# A nanobody against a BlaI/MecI/CopY family regulator

The target is a BlaI/MecI/CopY family transcriptional regulator from Eubacteriales, possibly a single domain of it. The site spans helices, a short stretch of strand and nearby loops.

Target sequence: MAEIQLGVIEARYADMIWAHEPVTSSELVKMTAVEFNWKRTTAHNVLRRLIDKGLFRNENGVVTAVISRDEFYSMQSRQYVEDTFDGSLPAFLAAFMQGGKITADEAEEIRRMIDRAEE

Starting nanobody, the first baseline: QVQLVESGGGLVQPGGSLRLSCAASGFTFSKQVMGWFRQDPGKEREFVAALLVGLGLPAYADSVKGRFTISRDNAKNTLYLQMNNPKPEDTAVYYCARSSGKGSLLSASGYDYWGQGTQVTVSS

Co-folded model of the target and the binder:
Amino acid sequence: MAEIQLGVIEARYADMIWAHEPVTSSELVKMTAVEFNWKRTTAHNVLRRLIDKGLFRNENGVVTAVISRDEFYSMQSRQYVEDTFDGSLPAFLAAFMQGGKITADEAEEIRRMIDRAEE
Amino acid sequence: QVQLVESGGGLVQPGGSLRLSCAASGFTFSKQVMGWFRQDPGKEREFVAALLVGLGLPAYADSVKGRFTISRDNAKNTLYLQMNNPKPEDTAVYYCARSSGKGSLLSASGYDYWGQGTQVTVSS
């Protein structure tokens, strides 16, 4: 479970990279110092972990995405449902809804999404 | 030099199984998105499955979901496609490919290196 998900700081950094790529690792060090209050070593170490996971690549100091944010989270969410709920989206939704009710606006949007997916 | 070499194709009966392999070299395999595509003569290459190799996260075409499984062995730099319960419609040349990082992972245009292909024939 934890092996396929990003940690909190990894997810924050990944979002920054997806928003600015192509971007140099030097610029990322500056951005993370300002926005996250990170040391240079933290920025390098977290970037390395994201690259090792296959989300980004660093070619001659320029960082680019291997996979888009939407593609990554689509793959991750589908695998989570497969691993934890035996591929059953209804089982996942049932578990989610035990934590509280959804708003009327959310319910309507979900109904529209379901109608489009069935086409 | 990037090289992708598919193997494991052949004749399989409906309801049987077949495993395709793709040996990869010339790049760091674990840091890639890799894909399987298939092609009938005279048609465009059709997406089958993709894998974010480092995390082992897959995506599948709807037509193969639940029947095919993409996987890898990082120690052997090898991508796999396990084909369970194949149908005559799965008959095609199957290609291993590496994502360019640009375009859609669900489209052949998102991939910049390709193997030579391996034929899979599902008897009717």

All structures and binding outcomes here come from computation, and none has been measured. Numbering runs sequentially along each chain and follows no antibody scheme. Mutations are always in the nanobody.

## 1. Leu106Arg

Leu106, in CDR3, has no steady contact with the target. Replacing it with arginine is expected to help, and the variant becomes the baseline. Arg106 makes no steady contact either, and nanobody Pro58 loses its packing against target Gln79, so the contacts leave the gain unexplained.

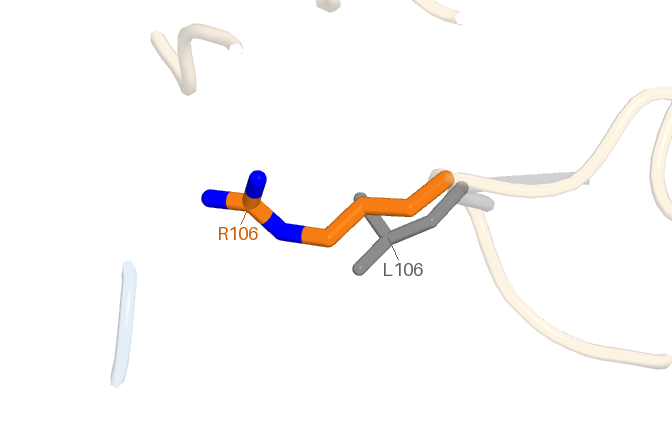
Leu106Arg has no target residue near enough to draw; close-ups show old side chains in gray, new ones in orange and target residues in blue. In every panel, a dashed line is a polar contact in that particular model; the text goes by what most predictions agree on, which may be fewer bonds.

## 2. Leu55Tyr and Leu105Val

In CDR2, Leu55 packs against target Lys53 and Phe72. In CDR3, Leu105 lies against target Ile67 and Glu71, with a backbone hydrogen bond to the latter. With tyrosine and valine in their places, the nanobody is predicted to bind more tightly, and both mutations are carried forward.

Tyr55 keeps the leucine's partners, adds packing against target Leu55, and hydrogen-bonds to Gln76 and the backbones of Glu3, Ile4 and Lys53. Val105 retains the Glu71 bond and trades Ile67 for Met75. Elsewhere, nanobody Lys31 loses a salt bridge to target Asp52 but gains hydrogen bonds to Ile51 and Arg57. Tyrosine's mix of packing and polar contacts plausibly contributes, though the two mutations are not separated here.

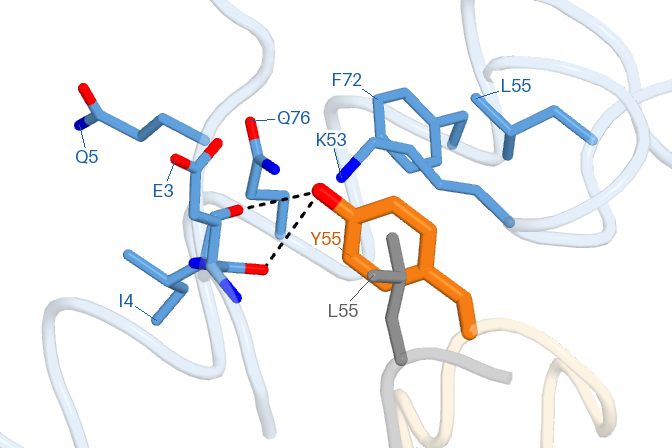
Leu55Tyr is shown with target Glu3, Ile4, Lys53, Leu55, Phe72 and Gln76.

## 3. Val33Glu and Gly101Asp

Val33, in CDR1, rests on target Ile67, while Gly101, in CDR3, only grazes Val66, Ile67 and Ser68. When both become acidic, computed binding goes down sharply. No reliable pose emerges, so new contacts are unknown. Burying a charge beside Ile67 may be costly, and either mutation could be responsible.

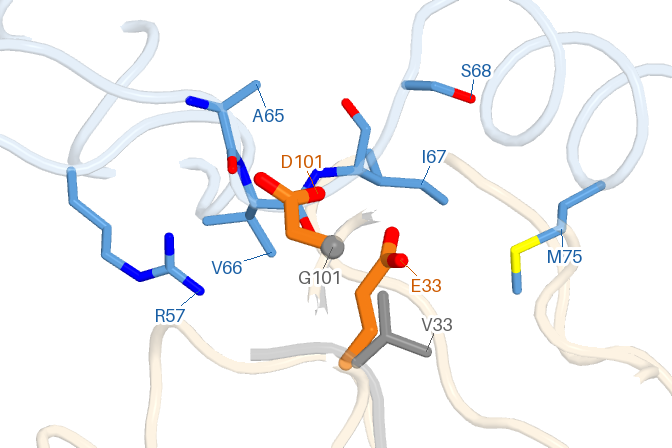
Val33Glu and Gly101Asp are overlaid on the baseline pose near target Arg57, Val66, Ile67 and Ser68.

## 4. Val33Thr and Leu57Glu

This variant again alters Val33, the partner of target Ile67, along with CDR2 Leu57, which lies against target Phe72, Met75, Gln76 and Gln79. It is expected to be a much weaker binder and cannot be placed with confidence. Both mutations make a nonpolar contact more polar, which may matter, but their shares cannot be assigned.

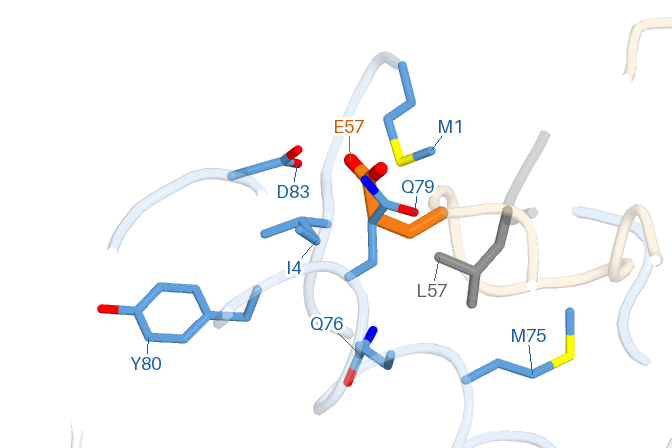
Leu57Glu is overlaid on the baseline pose beside target Met75, Gln76 and Gln79.

## 5. Tyr55Asn

Asparagine replaces the tyrosine that packs against target Lys53, Leu55 and Phe72 and hydrogen-bonds to Glu3, Ile4, Lys53 and Gln76. The variant is predicted to bind far worse, with no dependable pose. Asparagine can form hydrogen bonds, but probably lacks the reach and nonpolar surface to span these partners.

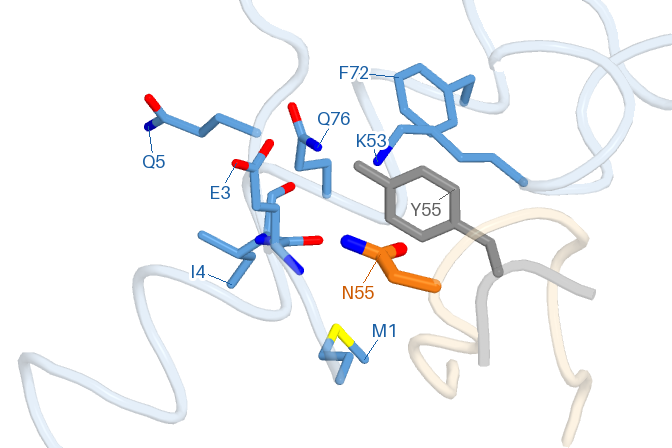
Tyr55Asn is overlaid on the baseline pose among target Glu3, Ile4, Lys53, Phe72 and Gln76.

## 6. Ala50Tyr

Ala50, in CDR2, makes only marginal contact with target Met75. A tyrosine here is expected to hurt badly, and the complex is no longer modelled with confidence. The ring may be too large for the space, or may disturb neighbouring nanobody side chains.

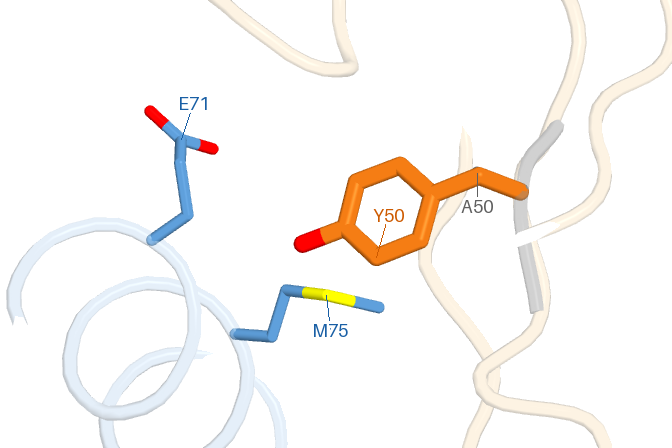
Ala50Tyr is overlaid on the baseline pose next to target Glu71 and Met75.

## 7. Gly56Ile

Gly56 sits between CDR2 Tyr55 and Leu57 and just brushes target Met1. With isoleucine there, computed binding goes down steeply and the pose becomes uncertain. A bulky, branched side chain may distort the loop that presents both neighbours.

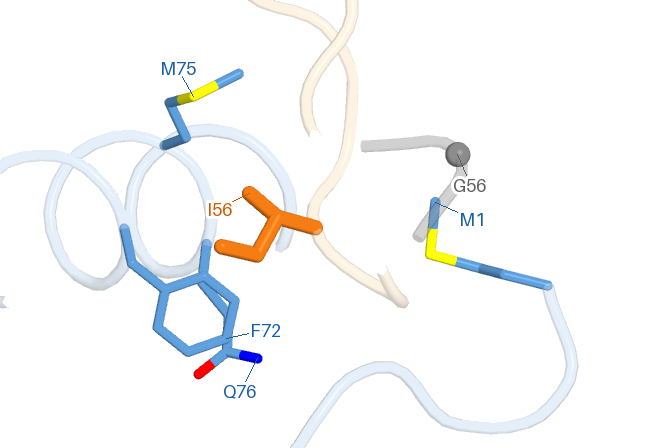
Gly56Ile is overlaid on the baseline pose near target Met1, Phe72, Met75 and Gln76.

## 8. Tyr55Trp

Tryptophan offers a larger ring system in place of Tyr55, which combines packing on target Phe72 with hydrogen bonds to Glu3, Ile4 and Gln76. The result is predicted to bind much more weakly.

Trp55 packs broadly, against target Glu3 through Leu6 as well as Lys53, Leu55 and Phe72. It bonds to the Lys53 backbone, but the hydrogen bonds to Glu3, Ile4 and Gln76 disappear. Nanobody Val105 also loses target Met75. Extra packing apparently cannot replace the tyrosine's polar fit.

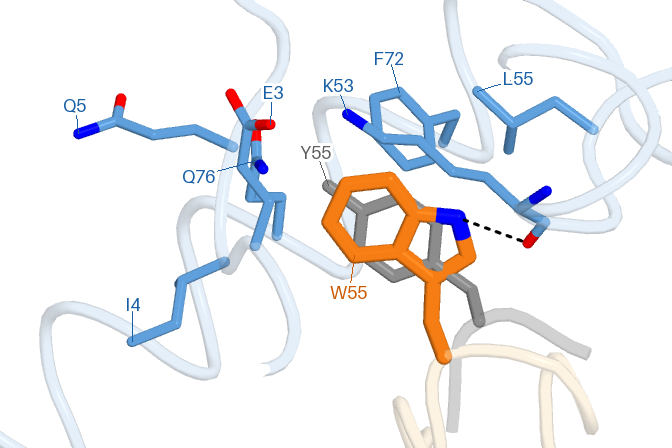
Tyr55Trp is shown with target Glu3, Ile4, Gln5, Lys53, Leu55 and Phe72.

## 9. Tyr55Phe

This mutation removes only the hydroxyl from Tyr55, whose hydrogen-bond partners include the target's Glu3 and Ile4 backbone and Gln76. Phenylalanine is expected to make a far weaker binder. The pose shifts, Phe55 has no lasting target contact, and nanobody Gln32 and Ala59 lose target Arg57 and Met75, respectively. The hydroxyl therefore seems important for holding the ring at this site.

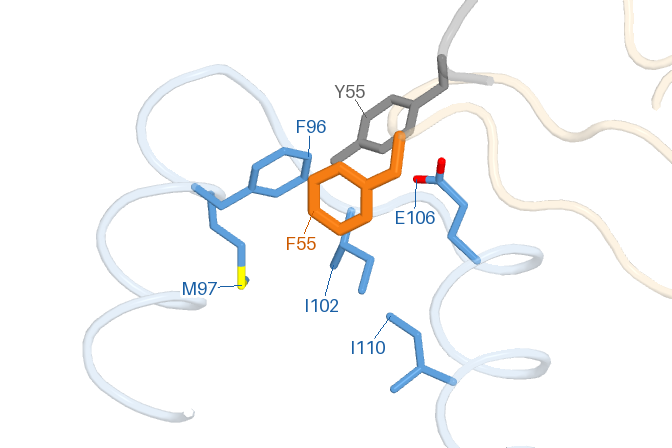
Tyr55Phe is shown with the old nanobody laid onto the new pose, near target Phe96, Met97 and Ile102.

## 10. Pro58Asn and Ala59Val

Just after Leu57, nanobody Pro58 touches target Gln79 in this baseline, and Ala59 touches Met75. The double mutant is predicted to bind much worse and has no trustworthy pose. Losing proline's rigidity or crowding Met75 with valine could each explain this.

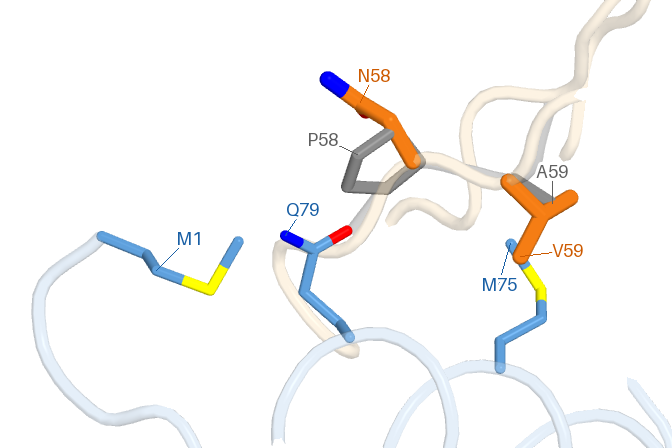
Pro58Asn and Ala59Val are overlaid on the baseline pose beside target Met1, Met75 and Gln79.

## 11. Gly56Arg

Gly56, with its faint contact to target Met1, now becomes a long, positively charged residue. This is expected to hurt severely, and the placement is unreliable. Arginine and isoleucine differ chemically but are both large, suggesting that the loop accommodates bulk poorly.

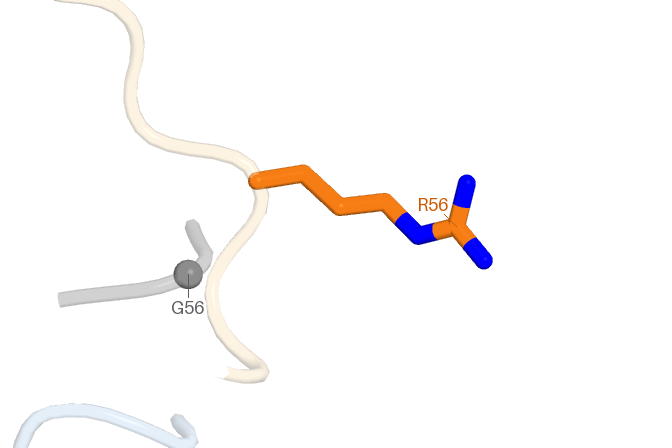
Gly56Arg is shown with no target residue in drawing range.

## 12. Leu57Val and Gly101Leu

Valine shortens the side chain lying on target Phe72, Met75, Gln76 and Gln79, while leucine enlarges a position that skims Val66 through Ser68. Computed binding goes down by a wide margin, without a credible pose. Valine may fall short of the helix, or leucine may crowd the target loop; the pair cannot distinguish these.

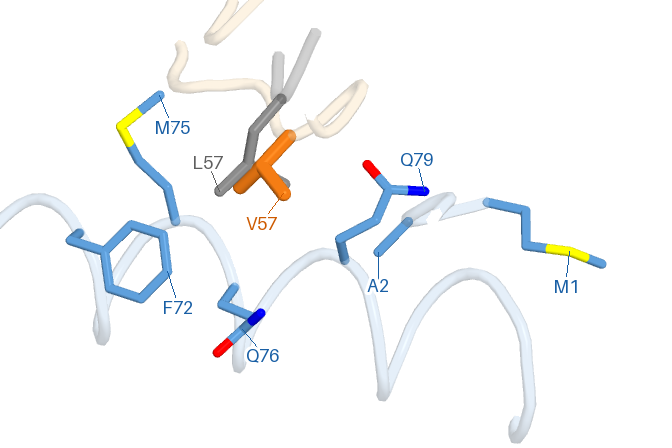
Leu57Val is shown with target Phe72, Met75, Gln76 and Gln79.

## 13. Lys31Gln and Gln32Asn

In CDR1, Lys31 packs against and hydrogen-bonds to target Ile51 and Arg57, and Gln32 also hydrogen-bonds to Arg57. Changed together, they are predicted to bind better, making this variant the baseline.

Gln31 gives up Ile51 but keeps the packing and backbone bond with Arg57, while Asn32 preserves the other bond. Removing a positive charge beside the target's arginine may ease repulsion, although neither mutation is tested alone.

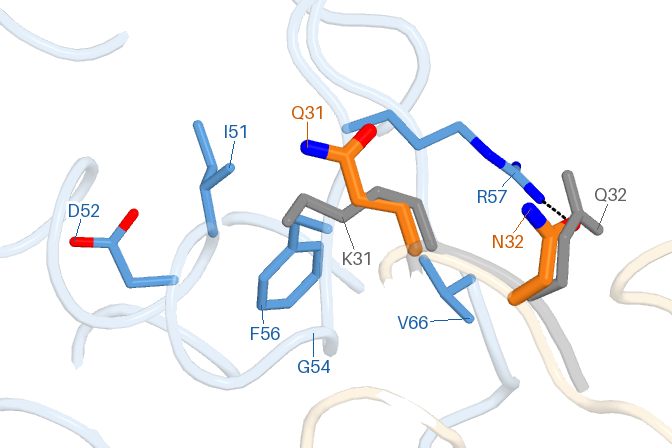
Lys31Gln and Gln32Asn are shown with target Ile51, Asp52, Phe56 and Arg57.

## 14. Tyr55His

In the updated baseline, Tyr55 packs against target Ile4, Leu6, Lys53, Leu55 and Phe72, and bonds to the Ile4 and Lys53 backbones. Histidine in its place is predicted to bind more weakly. His55 keeps the Ile4 bond and packs against Ile4, Lys53 and Phe72, but loses Leu6, Leu55 and the Lys53 bond. The smaller polar ring seems to do only part of tyrosine's job.

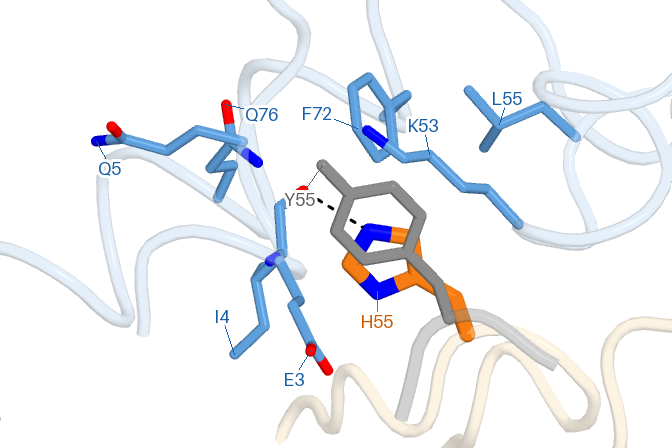
Tyr55His is shown with target Ile4, Lys53, Leu55 and Phe72.

## 15. Gly56Asp and Gly110Ser

Neither Gly56 in CDR2 nor Gly110 in CDR3 holds a steady target contact in this baseline. With aspartate and serine, computed binding stays about level, and the baseline is retained. Neither new residue engages the target. Glycine thus appears not to be essential at 56, perhaps because aspartate is compact, though the background differs from the earlier tests.

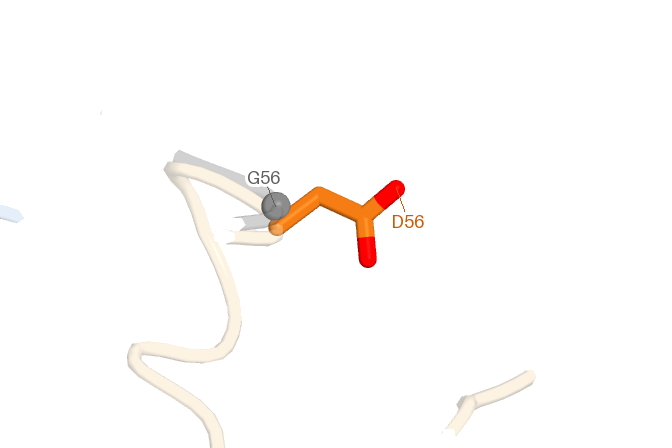
Gly56Asp is shown without target residues, as none lies close enough.

## What the predictions favor

The best design is variant 13, carrying Lys31Gln, Gln32Asn, Leu55Tyr, Leu105Val and Leu106Arg. It is predicted to bind far better than the start, with a confidently modelled interface.

Final sequence: QVQLVESGGGLVQPGGSLRLSCAASGFTFSQNVMGWFRQDPGKEREFVAALLVGYGLPAYADSVKGRFTISRDNAKNTLYLQMNNPKPEDTAVYYCARSSGKGSVRSASGYDYWGQGTQVTVSS

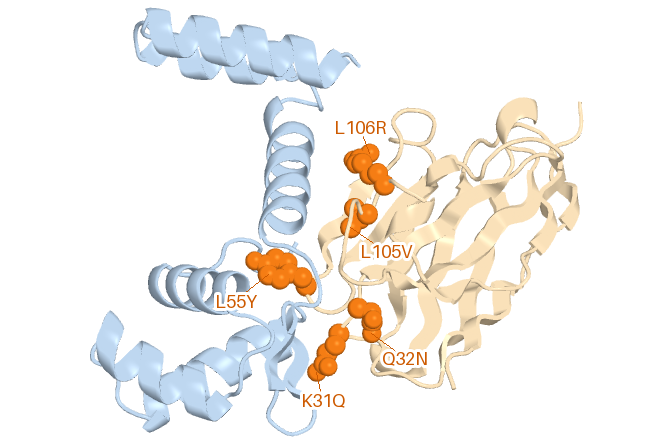
The final complex shows the target in pale blue, the nanobody in pale orange and the mutated side chains as orange spheres.

The predictions most clearly favor tyrosine at nanobody position 55, where it packs among target Leu6, Lys53, Leu55 and Phe72 and bonds to the Ile4 backbone. Asparagine, histidine, phenylalanine and tryptophan all fare worse.

Around it, they favor nonpolar side chains: nanobody Val33 and Leu52 on target Ile67, Leu57 and Pro58 along the Phe72 to Gln79 helix, and Val105 on Met75, with its backbone bonded to Glu71. Neutral amides at nanobody 31 and 32 suit target Arg57, and framework Lys65 forms a salt bridge with target Glu82. Nanobody Arg106 is favored for unclear reasons, despite ending up near the like-charged target Arg78.

The predictions argue against bulky side chains at nanobody 50 and 56. They also discourage polar replacements at 33, shorter or charged ones at 57, and changes at 58, 59 and 101, though that evidence comes only from paired mutations.